# Mutations in a nanobody against a cytochrome c domain-containing protein

The nanobody covered a largely helical surface of a cytochrome c domain-containing protein from Hyphomicrobiales, including a short connecting loop. All structures and binding changes were computed, and none was measured in the laboratory.

Target sequence: MFRLAMIAAAGFALSQSGAAAQEVSVDFGQHISIIGGCNDCHTVGYNESGGQIDPNLALKGSPEGFEGPWGKTFAKNLRLTVAKMSEDDWVKFSDTFKAAPPMPWYNVHALTDVEARSLYQYIKSLPGGNGDPAPDAIPPKG

Starting nanobody: DVQLQESGGGLVQAGGSLRLSCAASGSILSFIKVGWWRQAPGKEREFVARIDSQGSILLADSVKGRFTISIDSAENTLALQMNRLKPEDTAVYYCFAIRLGKYWGQGTQVTVSS

The predicted pose of the binder on its target:
């Protein structure tokens, strides 16, 4: 009886309610990529599989286009995007870039430093090589 | 519904200093990001500095070592301390914030004479 009460008190003290600052990690970057919807457009077959990811294929962009008033655009190969940049340059890029629809660049601007750096490290960690660039955007007909 | 108001702009000689302030209608600590962009005549807006909700600071390379960005939580203001000003720093300086969307102030003119 007395040891059970001490264990419960110790367990509560060890689980402190204070929030620690989120640290940069590959695992947190994976989380950001999921809740940010990166795979919805940048990973072929992700939606059809119900969110199953083959890490060898993740975030390599898509040859399927998005047609609209903007013409036709393609989700970029994010592995190639981050391969061209240092982590610091990625943070600057994620704060400032713009893109054509349907890419929600304004949501990327909302990433914190830790979120952006974590996403960078996650993408850099992916196996299976970097792959090829997505097709170039096609401008709207006049 | 977020209102931002800049102050502290003016005319200063090269090598001088200015301190800009930005007052917000809501708690400034509640924003995902707060910061500064600037626009020189005939140029696009360019990024200057921002603080995120975890206190991480990013400065443009052109202002590193000369500008300091800070939050005064007691005054509920964002500040930009600008030291060793150059004529190239002449611009309208805009406060910005991110919460549910992006919000901009009306801008304050900074003019650096040679």
């Amino acid at each position: 009886m007395f040891r059970l009460a001490m264990i419960a008190a110790a367990g509560f003290a060890l689980s402190q309610s204070g929030a620690a600052a989120q640290e940069v990690s590959v695992d947190f970057g994976q989380h950001i990529s999921i809740i940010g919807g990166c795979n919805d457009c940048h990973t072929v077959g992700y939606n059809e599989s119900g969110g199953q990811i083959d890490p060898n294929l993740a975030l390599k962009g898509s040859p399927e286009g998005f047609e609209g008033p903007w013409g036709k655009t393609f989700a970029k190969n994010l592995r190639l995007t981050v391969a061209k940049m240092s982590e610091d340059d990625w943070v600057k890029f994620s704060d400032t870039f713009k893109a054509a629809p349907p890419m929600p660049w304004y949501n990327v601007h909302a990433l914190t430093d830790v979120e952006a750096r974590s996403l960078y490290q996650y993408i850099k960690s992916l196996p299976g090589g970097n792959g090829d660039p997505a097709p170039d955007a096609i401008p709207p007909k006049g | 519904d977020v209102q931002l108001q800049e102050s502290g702009g003016g005319l200063v000689q090269a090598g001088g200093s200015l301190r800009l302030s930005c007052a917000a209608s809501g708690s400034i600590l509640s924003f995902i990001k707060v910061g500064w962009w600037r626009q020189a005549p005939g140029k696009e807006r360019e990024f200057v500095a921002r603080i995120d909700s975890q206190g991480s600071i990013l400065l443009a390379d052109s202002v590193k070592g000369r500008f300091t960005i800070s939050i005064d939580s007691a005054e509920n203001t964002l500040a930009l301390q600008m030291n060793r000003l150059k004529p190239e720093d002449t611009a309208v300086y805009y406060c910005f914030a991110i919460r549910l969307g992006k919000y901009w102030g009306q801008g304050t003119q900074v003019t650096v004479s040679s």

On the target, the site comprised K92, D95 and T96 on one helix and the nearby stretch from H109 to D113. Numbering runs sequentially along each chain rather than by an antibody scheme. Each design was made from, and compared with, the best so far, termed the current lead.

## R50->D + L58->Y

R50->D + L58->Y yielded a binder predicted to grip the target far less firmly than the starting nanobody. In the binder's CDR2, R50 had formed salt bridges with target D95 and D113, while L58 lay against target K92 and D95. The mutant could not be placed reliably. An aspartate facing these carboxylates would probably be repelled, although the two mutations were not separated here.

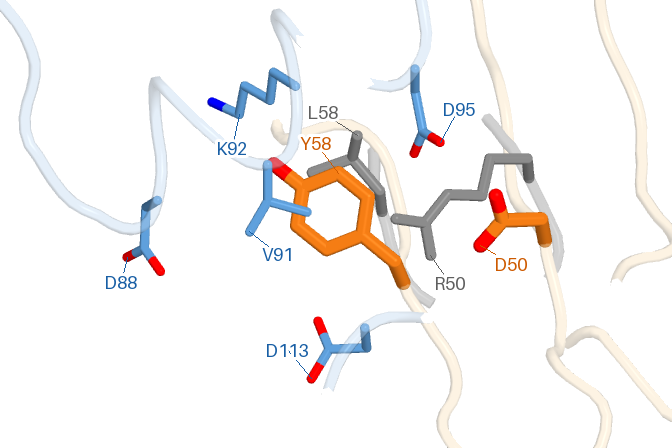
R50->D and L58->Y near target K92, D95 and D113, with old side chains in gray, new ones in orange and target residues in blue. These views use one predicted model apiece and draw its polar contacts as dashes; the text counts only contacts that most of the models share.

## Q54->F + I98->K

Carrying Q54->F + I98->K, the nanobody was probably a much weaker binder than the current lead. Binder Q54 had only grazed target Q22 and V114, whereas I98 in CDR3 rested on target H109 and A110. No dependable complex emerged. Lysine may have suited that nonpolar contact poorly, but the phenylalanine could also have contributed.

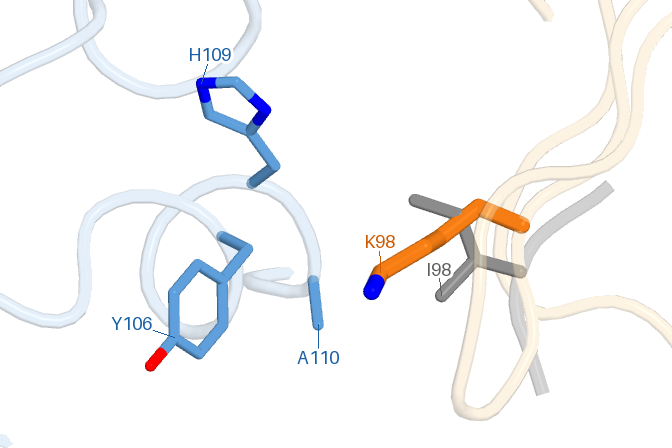
I98->K beside target Y106, H109 and A110.

## K33->R + D52->K

K33->R + D52->K left the predicted hold on the target far looser. Binder K33 had paired with target D95 and hydrogen-bonded to the backbone of H109 and L111. Binder D52 had contacted target T112 and hydrogen-bonded to the D113 backbone. The mutant's position was uncertain, and either the larger cation or the charge reversal could have disturbed these closely fitted bonds.

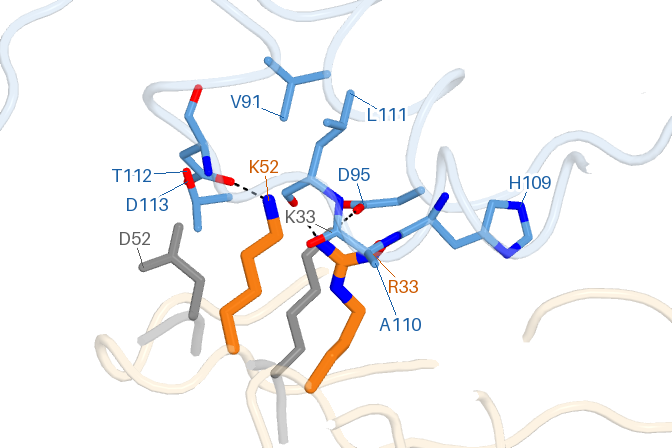
K33->R and D52->K near target D95, H109, L111, T112 and D113.

## I32->P

The prediction was that I32->P weakened binding. Binder I32 in CDR1 had sat against target A110, which proline scarcely reached. The shorter side chain presumably buried less nonpolar surface, and its ring may have constrained the loop.

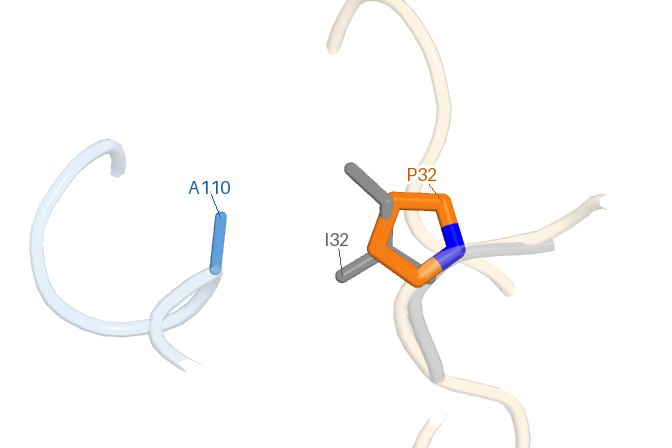
I32->P beside target A110.

## Q54->Y + L58->Y

Q54->Y + L58->Y gave a binder expected to grip much less firmly than the current lead. The peripheral binder Q54 and the L58 that lay on target K92 and D95 both became bulky aromatics, and no reliable binding mode was found. Crowding was plausible, but could not be assigned to either position.

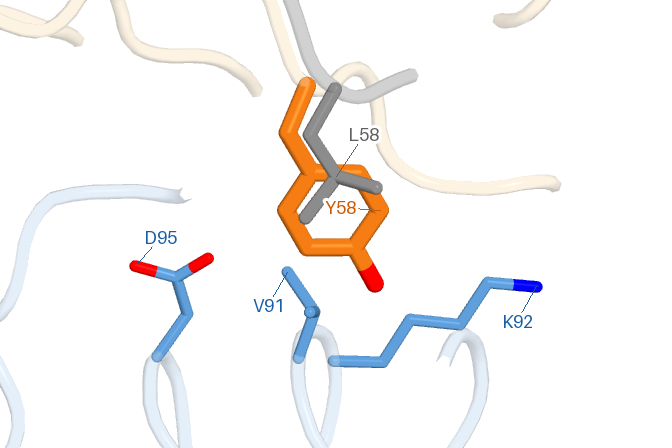
L58->Y beside target V91, K92 and D95.

## R50->N

With R50->N, the nanobody was probably a weaker binder than the current lead. The salt bridges to target D95 and D113 disappeared, leaving asparagine in marginal contact with D95. Binder I32 also lost its contact with target A110. A short, neutral side chain apparently could not replace arginine's reach and charge.

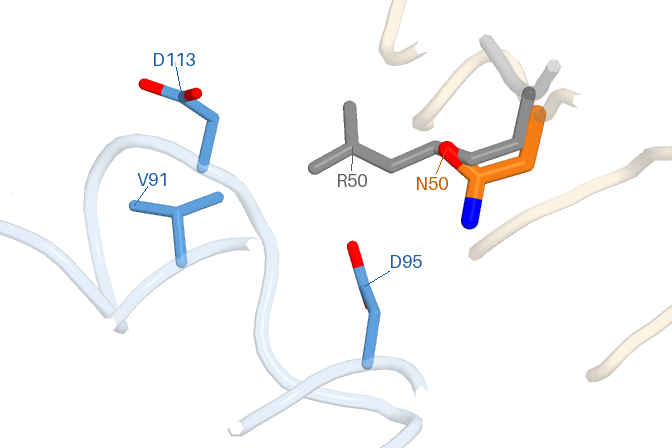
R50->N near target V91, D95 and D113.

## S53->Q + L58->R

S53->Q + L58->R tightened the modelled hold, and this design became the current lead. Binder S53 had brushed target T112, while Q53 made no consistent contact. R58 preserved leucine's packing against target K92 and D95 and added a salt bridge to D95. That bridge was a plausible source of the gain, although neither mutation was tested alone. Both were carried forward.

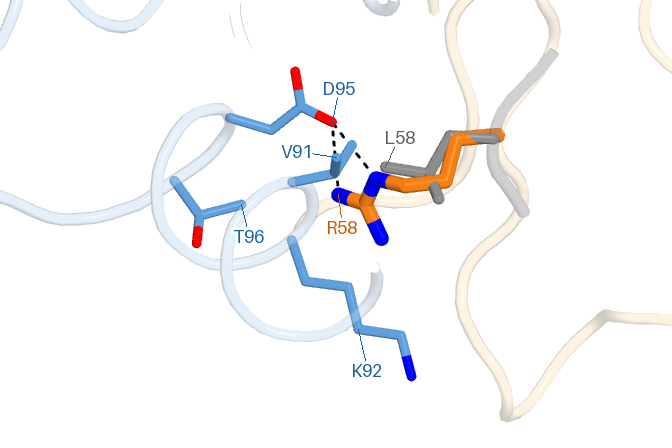
L58->R beside target V91, K92, D95 and T96.

## R58->H + I98->W

R58->H + I98->W was predicted to weaken binding greatly, and the complex could not be modelled with confidence. Histidine, shorter and mostly neutral, was unlikely to sustain binder R58's salt bridge to target D95. Tryptophan may also have been too large for the space binder I98 occupied against target H109 and A110.

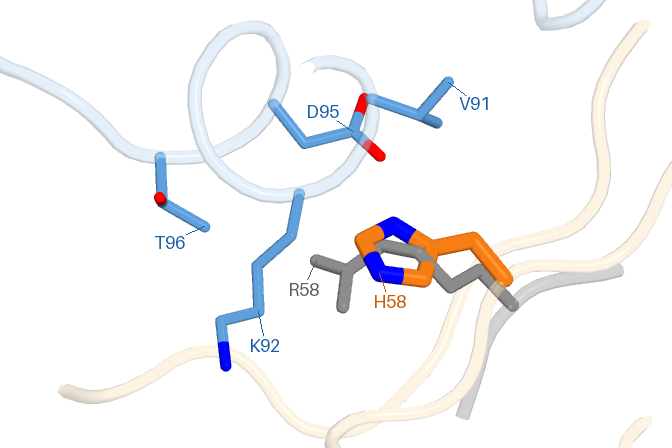
R58->H beside target V91, K92, D95 and T96.

## D52->N

D52->N produced a binder computed to grip far less firmly than the current lead. No reliable placement remained, although asparagine is nearly the same size as aspartate. This suggested that binder D52's charge mattered, perhaps because a carboxylate accepts a stronger hydrogen bond from the target D113 backbone than an amide does.

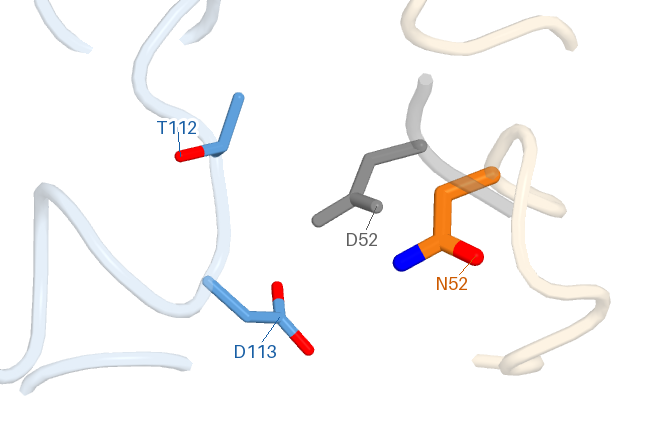
D52->N beside target T112 and D113.

## D52->E + R58->W

Carrying D52->E + R58->W, the nanobody probably bound far more weakly, and its position on the target was unresolved. Glutamate kept the charge but may have overshot the target D113 backbone, while tryptophan could not form a salt bridge with target D95. Their individual effects remained unknown.

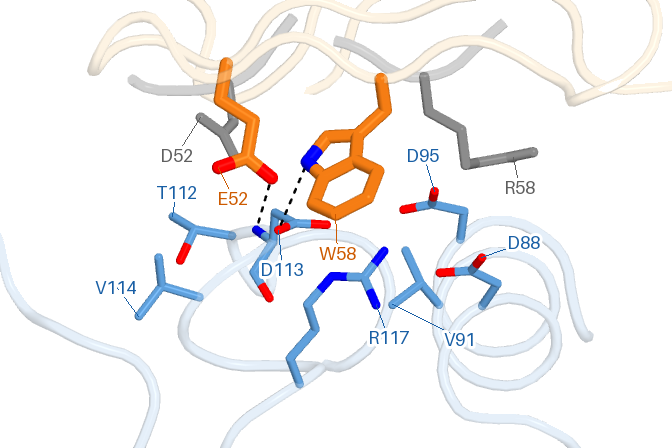
D52->E and R58->W near target D95, T112, D113 and R117.

## D52->K

D52->K alone left the predicted hold much looser, with no trustworthy complex. Lysine cannot accept aspartate's hydrogen bond from the target D113 backbone. Together with the asparagine result, this implied that binder position 52 needed a charged acceptor, despite the acidic target side chain nearby.

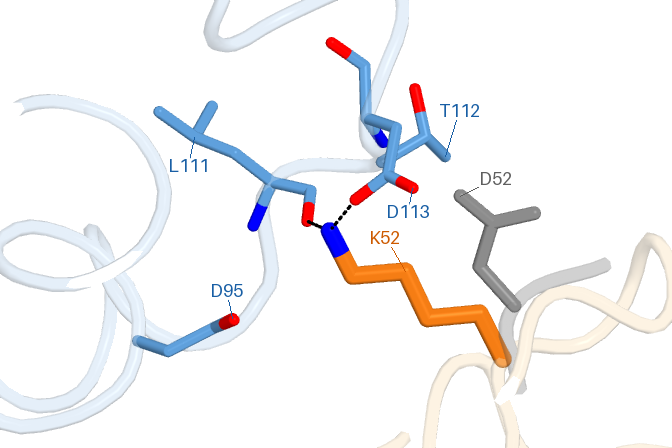
D52->K near target D95, L111, T112 and D113.

## I32->E + K102->Y

Modelling indicated that I32->E + K102->Y weakened binding severely. Binder I32 had covered target A110, and K102 in CDR3 had hydrogen-bonded to target H109. The mutant had no well-defined placement. A carboxylate against alanine's methyl group was probably unfavorable, but tyrosine's share of the loss was unknown.

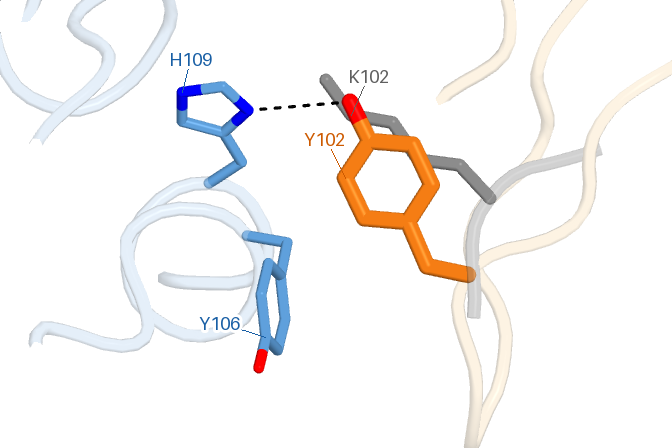
K102->Y beside target Y106 and H109.

## R50->D

R50->D alone yielded a binder predicted to grip far less firmly than the current lead, and no credible binding mode was obtained. Whereas neutral asparagine had removed the attraction to target D95 and D113, aspartate presumably added repulsion, consistent with its larger penalty.

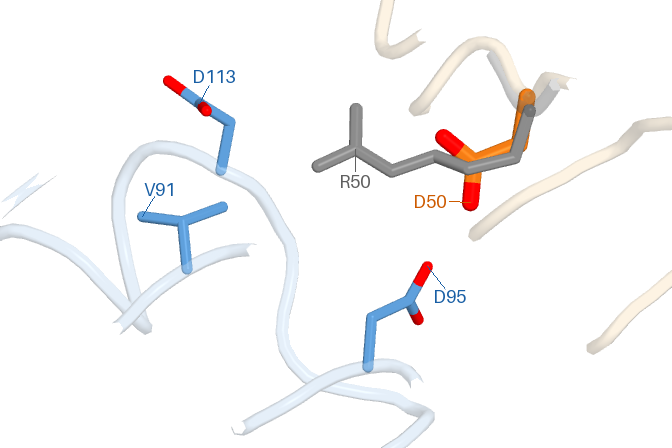
R50->D near target V91, D95 and D113.

## K102->E

Carrying K102->E, the nanobody was probably a stronger binder, and it became the current lead. Both lysine and glutamate hydrogen-bonded to target H109, so the contacts did not explain the gain. Histidine can donate or accept a hydrogen bond, which may have let it accommodate either charge.

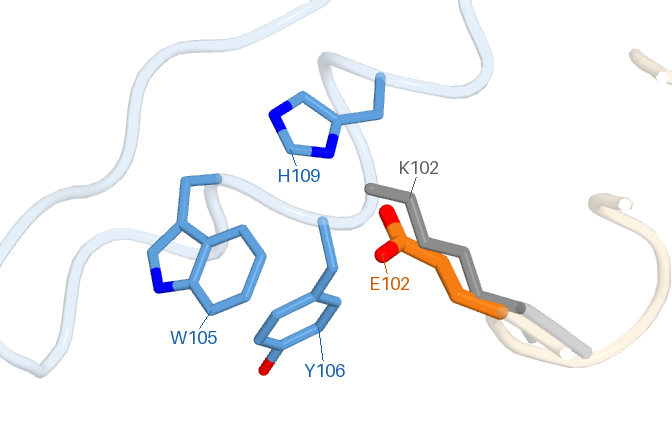
K102->E beside target W105, Y106 and H109.

## S56->T + R58->K

S56->T + R58->K left the computed hold far looser. Binder T56 touched target D113 as serine had. K58, however, lost arginine's contacts with target K92 and D95 and lay near the like-charged target R117. Binder D61 also lost its salt bridge to target K92. These changes suggested that positive charge alone was insufficient at position 58, although a role for threonine was not excluded.

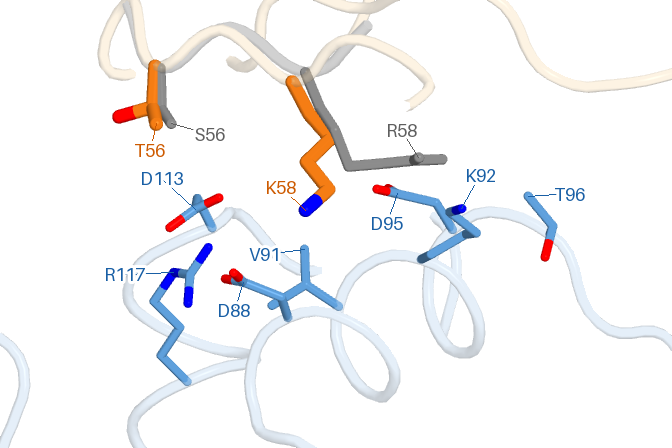
S56->T and R58->K near target K92, D95, D113 and R117.

## Final design

The best design carried S53->Q + L58->R + K102->E. It was predicted to bind more strongly than the starting nanobody, with a confidently modelled interface.

Final sequence: DVQLQESGGGLVQAGGSLRLSCAASGSILSFIKVGWWRQAPGKEREFVARIDQQGSIRLADSVKGRFTISIDSAENTLALQMNRLKPEDTAVYYCFAIRLGEYWGQGTQVTVSS

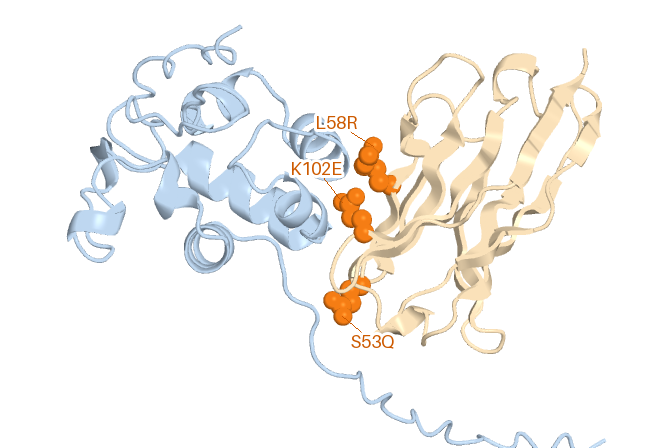
The final complex, with the target in pale blue, the binder in pale orange and side chains that differ from the start as orange spheres.

## What the target wants from a binder

The predictions favored long, positively charged side chains around target D95: binder K33, R58 and R50, the last also reaching target D113. They favored aspartate at binder position 52 for the D113 backbone, aliphatic I32 against target A110, and glutamate over lysine at position 102 beside target H109. Binder I98 lay on target H109 and A110, framework W37 and F47 covered target T96, and D61 paired with target K92, although none of these was mutated in isolation.

The clearest changes to avoid were a short neutral or acidic residue at binder position 50, asparagine or lysine at 52, and proline at 32. Aromatic residues at 54, 58 or 98 and lysine at 58 or 98 also accompanied large predicted losses, but only in combination with other mutations.